A site that mixes exposed hydrocarbon with hydroxyl groups and charges poses a double problem: a binder must cover the greasy surface without stranding the polar groups beside it. Here that site lay on a largely helical face of a lysozyme from Methyloversatilis.

Target sequence: METPFPTRTSDRARRLLKYHEQGPGGGFARKPYKCAAGKWTIGWGHVILPHETFIEIDEAEAGHLLDTDLASCELIVRSLNAGLEQHEFDAVVLFIFNIGIGAFDTSTLKAKLRERNRVAASAQFGRWVYVTNPKTKRKERADGLVIRRTVEQMLFDGRGERAIVAERTRLERLAAKGSL

Starting minibinder, 71 residues: MARYRFTEREIRAAARLYSRYMRENGGDHEKALLQVVRNGHRTPAGRLLFRLAVQRGEPYLRRAVRRYARR

Predicted structure:
Amino acid sequence: METPFPTRTSDRARRLLKYHEQGPGGGFARKPYKCAAGKWTIGWGHVILPHETFIEIDEAEAGHLLDTDLASCELIVRSLNAGLEQHEFDAVVLFIFNIGIGAFDTSTLKAKLRERNRVAASAQFGRWVYVTNPKTKRKERADGLVIRRTVEQMLFDGRGERAIVAERTRLERLAAKGSL
Amino acid sequence: MARYRFTEREIRAAARLYSRYMRENGGDHEKALLQVVRNGHRTPAGRLLFRLAVQRGEPYLRRAVRRYARR
């Protein structure tokens, strides 16, 4: 008997995620680099764990790291038992991948998903666009997060990949002009 | 992720660890799964449990606890 519930991130969602998780030279990062948050990172946004040692990886290794990181997120979303369609599942996985499982666990987004309130859940993505400035202690809106949350919200709402990519491109152009 | 064939001994060890996480979290399966994810690289039993959860899912973990956990 087959289950209608998604268990794995779709290829479309993986492509959307990889775009945002590229290394400094584009594509996956072959060697460790420090991300903007100051964490050592490799592959497709894999934060290097204290017991791991990497010198250089190839594309297959980057893919395996990504699969394992996604599996953690997928397991958490599956556990909600929220009746999500594939595109909704994908969007929440991508969100957790960026925000972290701890932040998701206490989020209003999680609460609305558990209530099966899709409209309220969709509205929550746009709230997660701030970083704390370490000098001023103020929350500042980050254009990169605005773009990611928009992609995730559109995916959650069932928009097609072409429409999502077009909107991402439009937002990136606005951000480059200081108009986002 | 490659499929792994679990021995009965491995399933029993994973089930005992998950049972412990369940007790630590007052029976809350969602919180127990957070431990599965957070601790999945720490010990051989933790790695087995993480792999089992990914391959077979949380409902299987619950059945495995009933079958193999102490008492």

All structures and binding outcomes described here were predicted by computer, and none was measured.

In the binder's helix 2, Leu33, Leu34 and Val37 together covered target Leu75, Ile76 and Ile101, flanked by binder Glu30 and His41. Helix 3 added Phe50, Ala53 and Val54. Each variant was compared with its parent, the best design up to that point.

## Variant 1: E30R

Binder Glu30 formed salt bridges with target Lys110 and Arg114, and E30R reversed its charge. The predicted grip was thereby greatly loosened, and the parent stood. No reliable binding arrangement emerged, plausibly because the positive target residues repelled arginine.

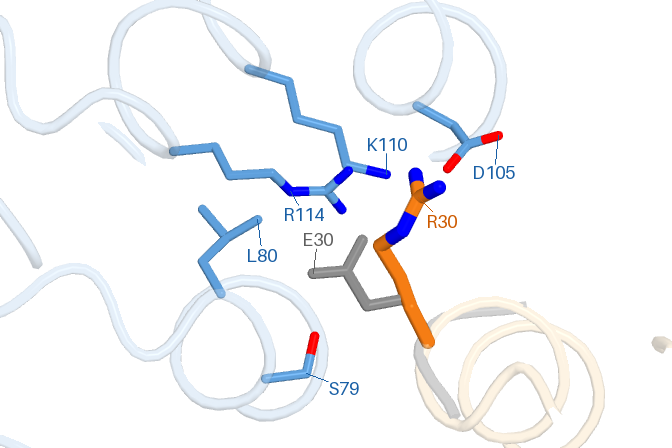
E30R laid onto the parent's pose, with the old side chain gray, the new one orange, and target residues including Lys110 and Arg114 blue. Only one of the repeated predictions is pictured each time, with dashes for its possible hydrogen bonds; the text counts only contacts that most of the models share.

## Variant 2: L33M and F50M

Methionine replaced binder Leu33, which rested on target Leu75, and binder Phe50, which covered target Ala71 and Ser72. The expectation was that the pair weakened binding, and it was dropped. Met33 still met Leu75 and Met50 kept only Ser72, although binder Val54 gained Leu75. Flexible chains may have fitted this helical surface less snugly.

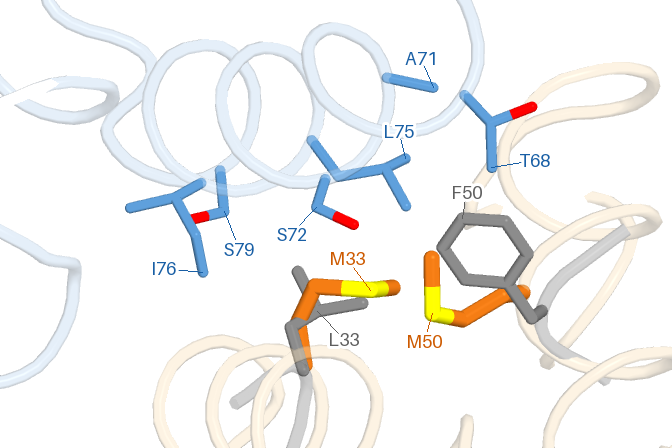
L33M and F50M beside target Ala71, Ser72 and Leu75.

## Variant 3: H29R and R38L

These swaps in helix 2 replaced binder His29, which had no steady partner, and Arg38, which grazed target Ile101 and Gly102. The variant lost predicted affinity and was set aside. Neither new residue held a target contact, so the contacts offered little explanation.

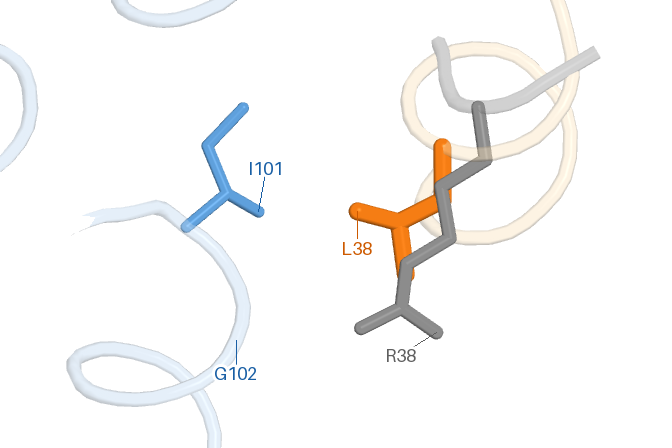
R38L with target Ile101 and Gly102.

## Variant 4: H41T

The binder was altered by H41T, where histidine had leaned against Leu49 and His51 in a target loop. Its modelled grip was thereby tightened, and this variant became the parent. Thr41 hydrogen-bonded to target His51 through both backbone and side chain. A small hydroxyl-bearing residue probably suited this polar edge better than a bulky ring.

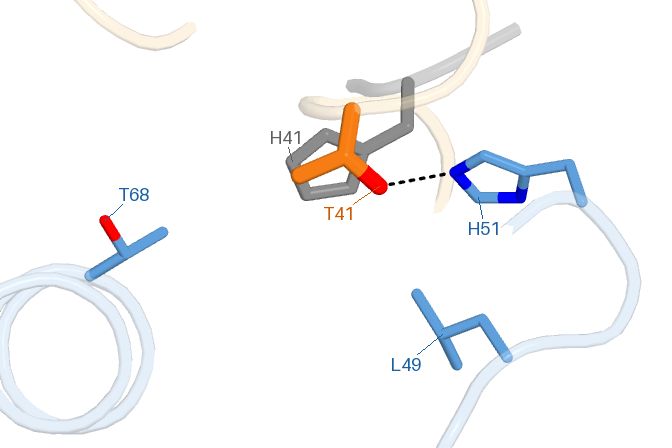
H41T beside target Leu49 and His51.

## Variant 5: L34V and R38W

L34V shortened the binder residue lying against target Asp105, while R38W placed an indole where arginine now met target Ile101. The prediction was that binding weakened sharply, so neither was kept. The binder shifted: Trp38 spread over target Ile76, Ile101, Gly102 and Asp105, Val34 moved to target Leu75, and binder Glu30 traded its original salt bridges for target Arg78. Accommodating the ring may have displaced the helix.

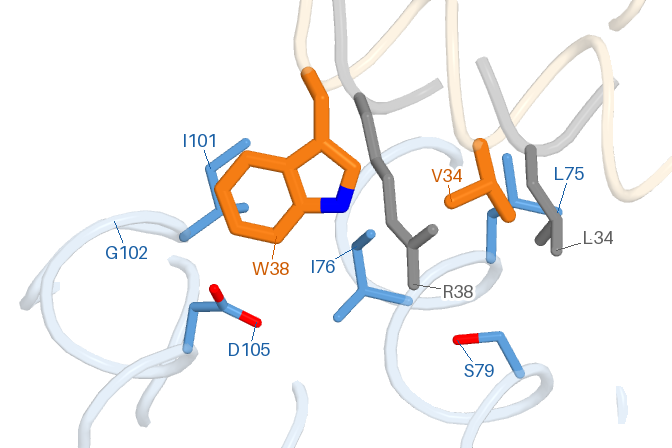
R38W and L34V near target Leu75, Ile76 and Ile101, with the parent laid onto the new pose.

## Variant 6: V54T

Binder Val54, in helix 3, touched target Ala71 and hydrogen-bonded through its backbone to target Arg78. The V54T variant lost computed affinity, and valine stayed. Threonine preserved both interactions and also reached target Leu75. Its hydroxyl presumably gave up water in hydrocarbon surroundings without finding a new partner.

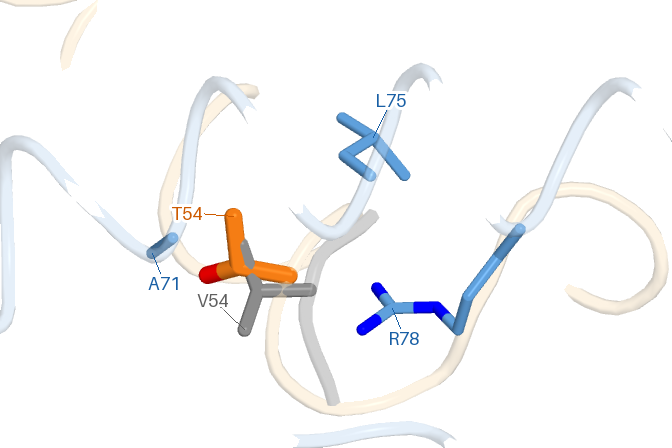
V54T beside target Ala71, Leu75 and Arg78.

## Variant 7: R38Y

R38Y put tyrosine where the binder's arginine lay against target Ile101. The predicted grip loosened, and the parent remained. Tyr38 only brushed target Ile101 and Gly102, while binder Val37 lost Ile101. The ring apparently disturbed its neighbour's packing and offered little in return.

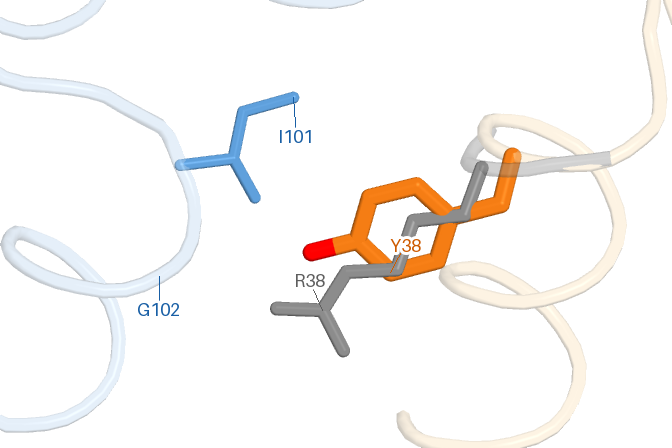
R38Y near target Ile101 and Gly102.

## Variant 8: L33F and R42H

L33F enlarged the binder residue on target Leu75, and R42H replaced an arginine that skimmed target His51. Binding was expected to be much weaker, and the pair was discarded. No dependable pose was found. Phenylalanine may have crowded the interface, but its effect could not be separated from that of R42H.

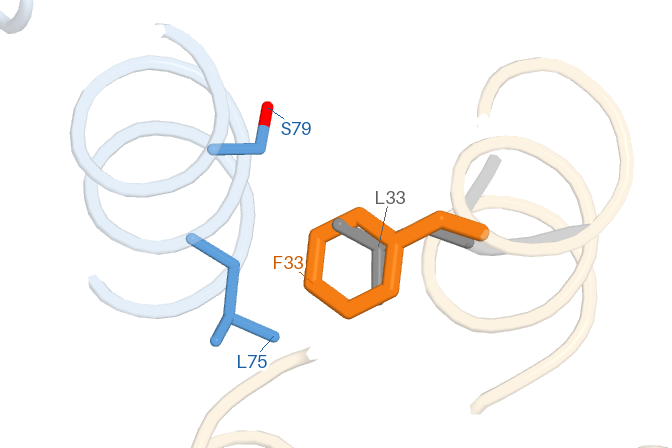
L33F with target Leu75 and Ser79.

## Variant 9: M1Y and L34Y

Tyrosines replaced binder Met1, in a terminal loop scarcely reaching target Arg8 and Thr68, and binder Leu34, against target Asp105. The variant lost much of its predicted affinity and was dropped. It docked differently, with Tyr34 on target Ile76 and Ser79 and Tyr1 grazing target Glu56. The original arrangement possibly lacked room for a ring at position 34.

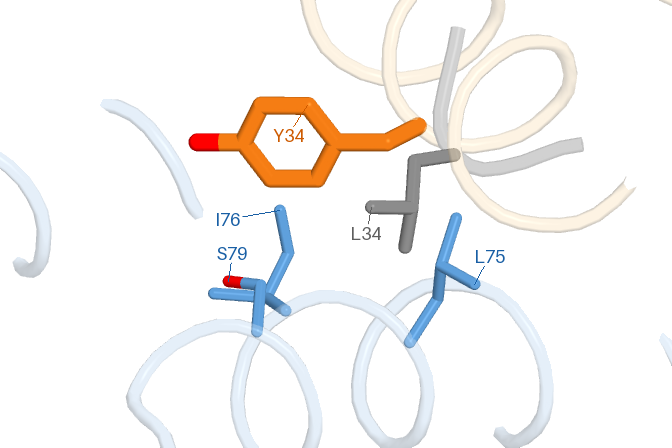
L34Y near target Ile76 and Ser79, with the parent laid onto the new pose.

## Variant 10: L33S and R38Q

The binder was altered at Leu33, which covered target Leu75, and at Arg38, which met target Ile101. With serine and glutamine there, its computed grip slackened greatly, and the parent stood. Ser33 made only glancing contacts, Gln38 made no steady ones, and binder Thr41 lost its hydrogen bonds to target His51. Serine was probably too small and polar to stand in for leucine.

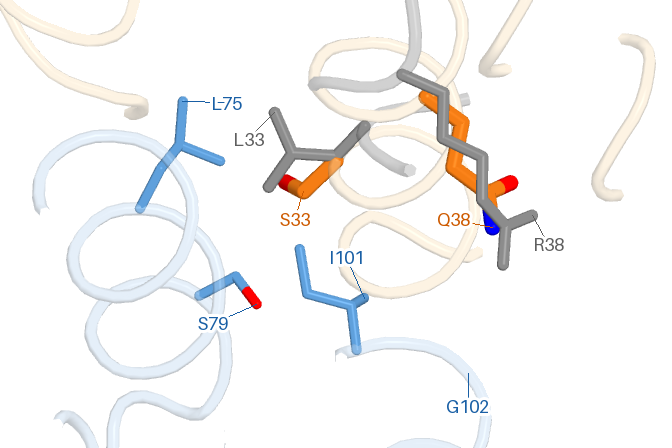
L33S and R38Q with target Leu75, Ser79 and Ile101.

## Variant 11: E30Q and F50W

E30Q neutralized binder Glu30, which paired with target Lys110 and Arg114 but sat near the like charge of target Asp105. F50W enlarged the binder's ring over target Ala71 and Ser72. The prediction was that together they strengthened binding, and both entered the parent.

Gln30 exchanged the salt bridges for hydrogen bonds to the backbone and side chain of target Ser79. Trp50 covered target Thr68 and Ala71 and hydrogen-bonded to Ser72. Binder Thr41 gained target Leu49 but lost its side-chain bond to His51. Relief of charge repulsion could have helped, as could the indole's broad face and NH donor; neither swap was tried alone.

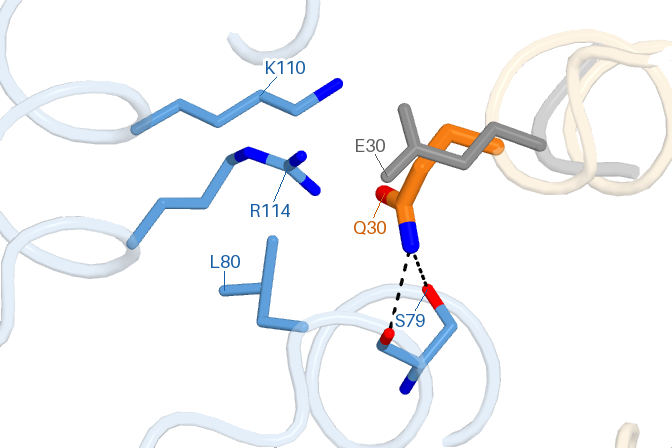
E30Q beside target Ser79, Lys110 and Arg114.

## Variant 12: Q30N and R38L

Q30N shortened the binder amide bonded to target Ser79, and R38L replaced an arginine now just brushing target Ile101 and Gly102. Predicted affinity fell steeply, and both were rejected. No credible pose remained. Asparagine may have fallen short of Ser79, though R38L had also appeared in an earlier losing pair.

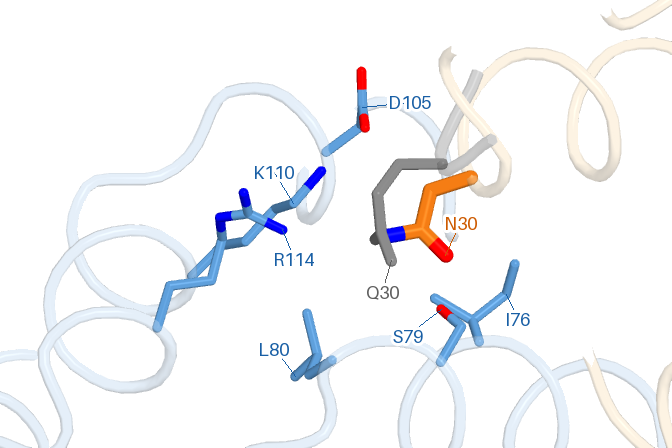
Q30N laid onto the parent's pose, near target Ser79, Asp105 and Lys110.

## Variant 13: R38Y and G46A

R38Y replaced the binder arginine skimming target Ile101 and Gly102, while G46A added a methyl at a helix 3 position without steady target contact. The modelled grip was much loosened, and the parent remained. Tyr38 lay on target Ile76 and Ile101 and hydrogen-bonded to Asp105, but the binder shifted and its Leu33 left target Leu75. As with tryptophan, the ring's new contacts seemed to cost established ones.

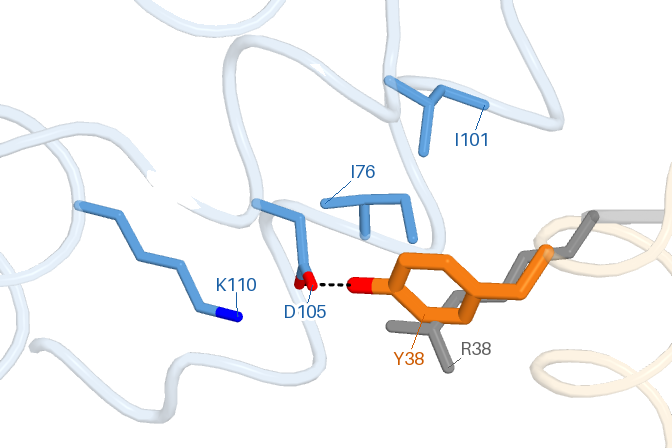
R38Y near target Ile76, Ile101 and Asp105, with the parent laid onto the new pose.

## Variant 14: Q30D and L52A

Q30D put an acid where the binder's glutamine bonded to target Ser79, and L52A trimmed a helix 3 leucine with no steady target partner. The pair was expected to weaken binding severely and was dropped. The binder could not be placed reliably. Leu52 may have supported the binder's own fold, but this variant alone could not assign the blame.

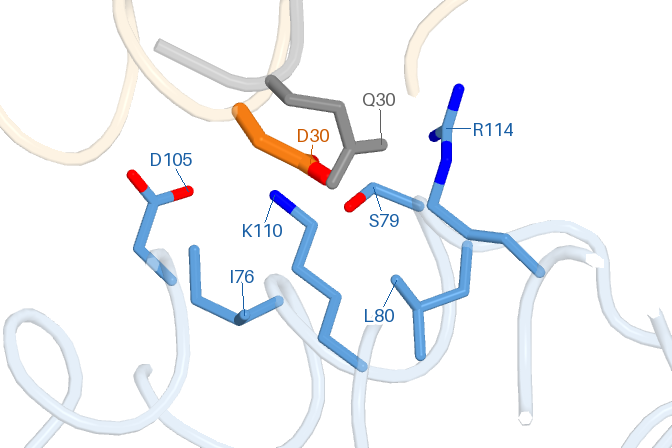
Q30D laid onto the parent's pose, near target Ser79, Lys110 and Arg114.

## Variant 15: N25H and Q30D

Q30D again replaced the partner of target Ser79, this time with N25H at a helix 1 position lacking steady target contact. The variant gained predicted affinity and became the parent. Asp30 formed salt bridges with target Lys110 and Arg114 despite nearby Asp105, and binder Leu33 gained target Ile76. His25 held no target contact. The restored charge pairing was the likelier benefit, though an indirect role for His25 remained possible. The result also cast suspicion on L52A in the preceding variant.

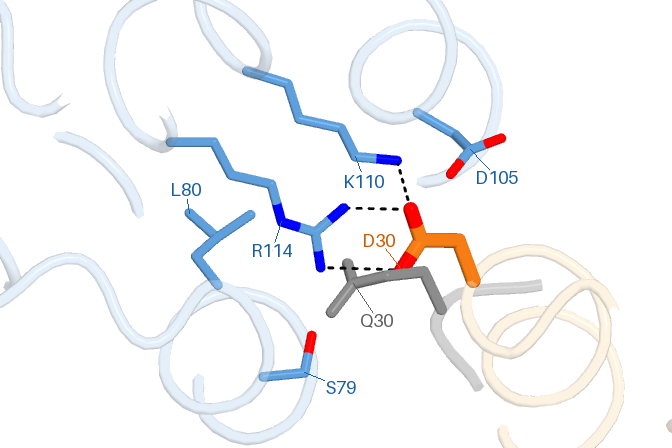
Q30D beside target Asp105, Lys110 and Arg114.

## Variant 16: V37T and R38V

The binder was altered by V37T, where valine nestled among target Ser72, Ile76 and Ile101, and by R38V, where arginine grazed target Ile101 and Gly102. Its predicted grip was thereby drastically loosened, and neither swap survived. No trustworthy pose emerged. Burying a hydroxyl against isoleucines was probably costly, and valine at 38 may also have destabilized the helix.

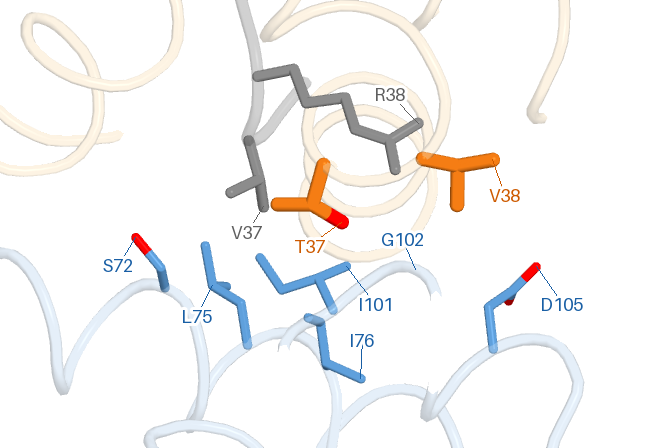
V37T and R38V with target Ser72, Ile76 and Ile101.

## Variant 17: M1Y and R47K

These swaps replaced binder Met1, which brushed target Asp67, and Arg47 in helix 3, which brushed target Thr68. The forecast was much weaker binding, and the parent stood. No convincing pose was found, a result that such faint original contacts did not explain.

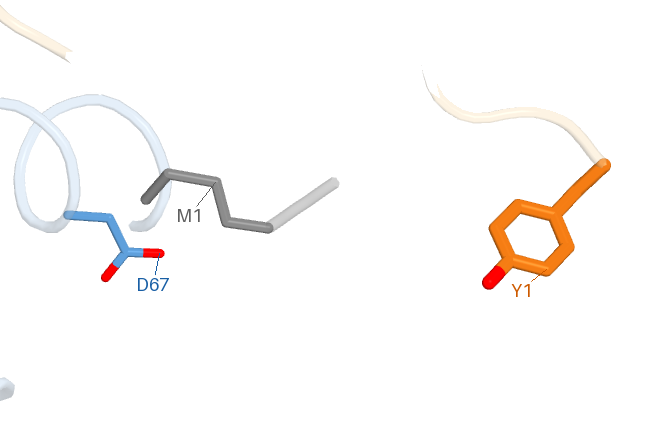
M1Y laid onto the parent's pose, near target Asp67.

## Variant 18: L34I and R42Y

Binder Leu34 now lay against target Ile101 and Asp105, while binder Arg42 scarcely reached target His51. The L34I and R42Y variant lost computed affinity and was set aside. Ile34 kept the same partners and Tyr42 settled against His51, so the contacts left the loss unexplained.

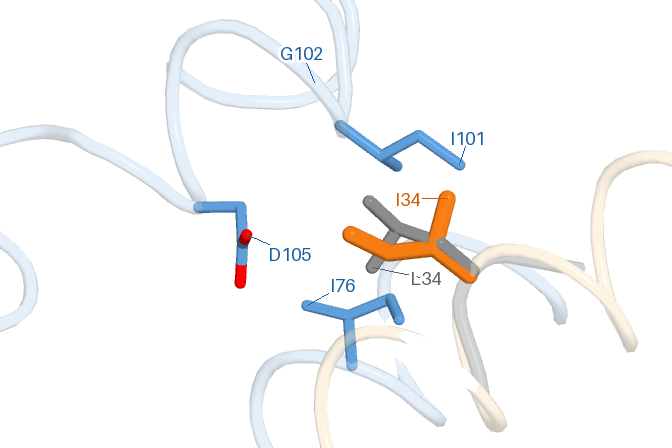
L34I beside target Ile101 and Asp105.

## The resulting design

Variant 15 was the best overall, with far better predicted binding than the start. It carried N25H, H41T, F50W and, by way of glutamine, E30D.

Final sequence: MARYRFTEREIRAAARLYSRYMREHGGDHDKALLQVVRNGTRTPAGRLLWRLAVQRGEPYLRRAVRRYARR

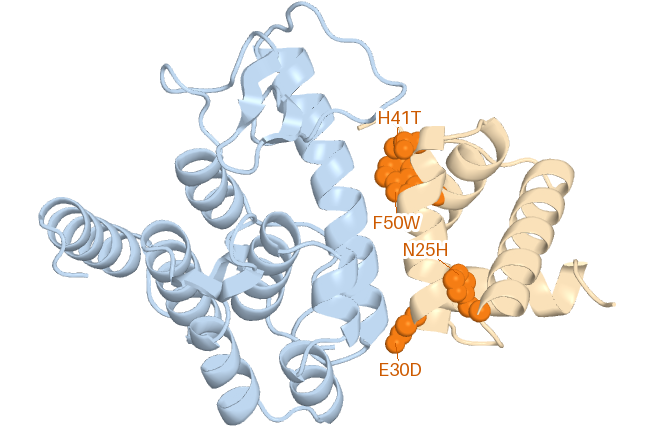
The final complex, with the target pale blue, the binder pale orange, and side chains differing from the start as orange spheres.

The predictions favored an aliphatic centre on the binder: Leu33, Leu34 and Val37 over target Leu75, Ile76 and Ile101, supported by binder Ala53 and Val54 on target Leu75 and Ala71. Around it, they favored a small threonine at 41, beside target Leu49 and His51, and a tryptophan at 50 that both covered the target helix and bonded to its Ser72. Binder position 30 did best as an acid facing target Lys110 and Arg114, with glutamine a workable alternative, while binder Lys31 paired with target Asp105. The gains at 30 and 50 both came in paired swaps.

The predictions disfavored a positive charge at 30, aromatic rings at 38 and a hydroxyl at 54. On the weaker evidence of paired swaps, they also argued against polar residues at 33 or 37, rings at 33 or 34, and trimming Leu52. Added contacts were no advantage when they came with a shift in the binder's position.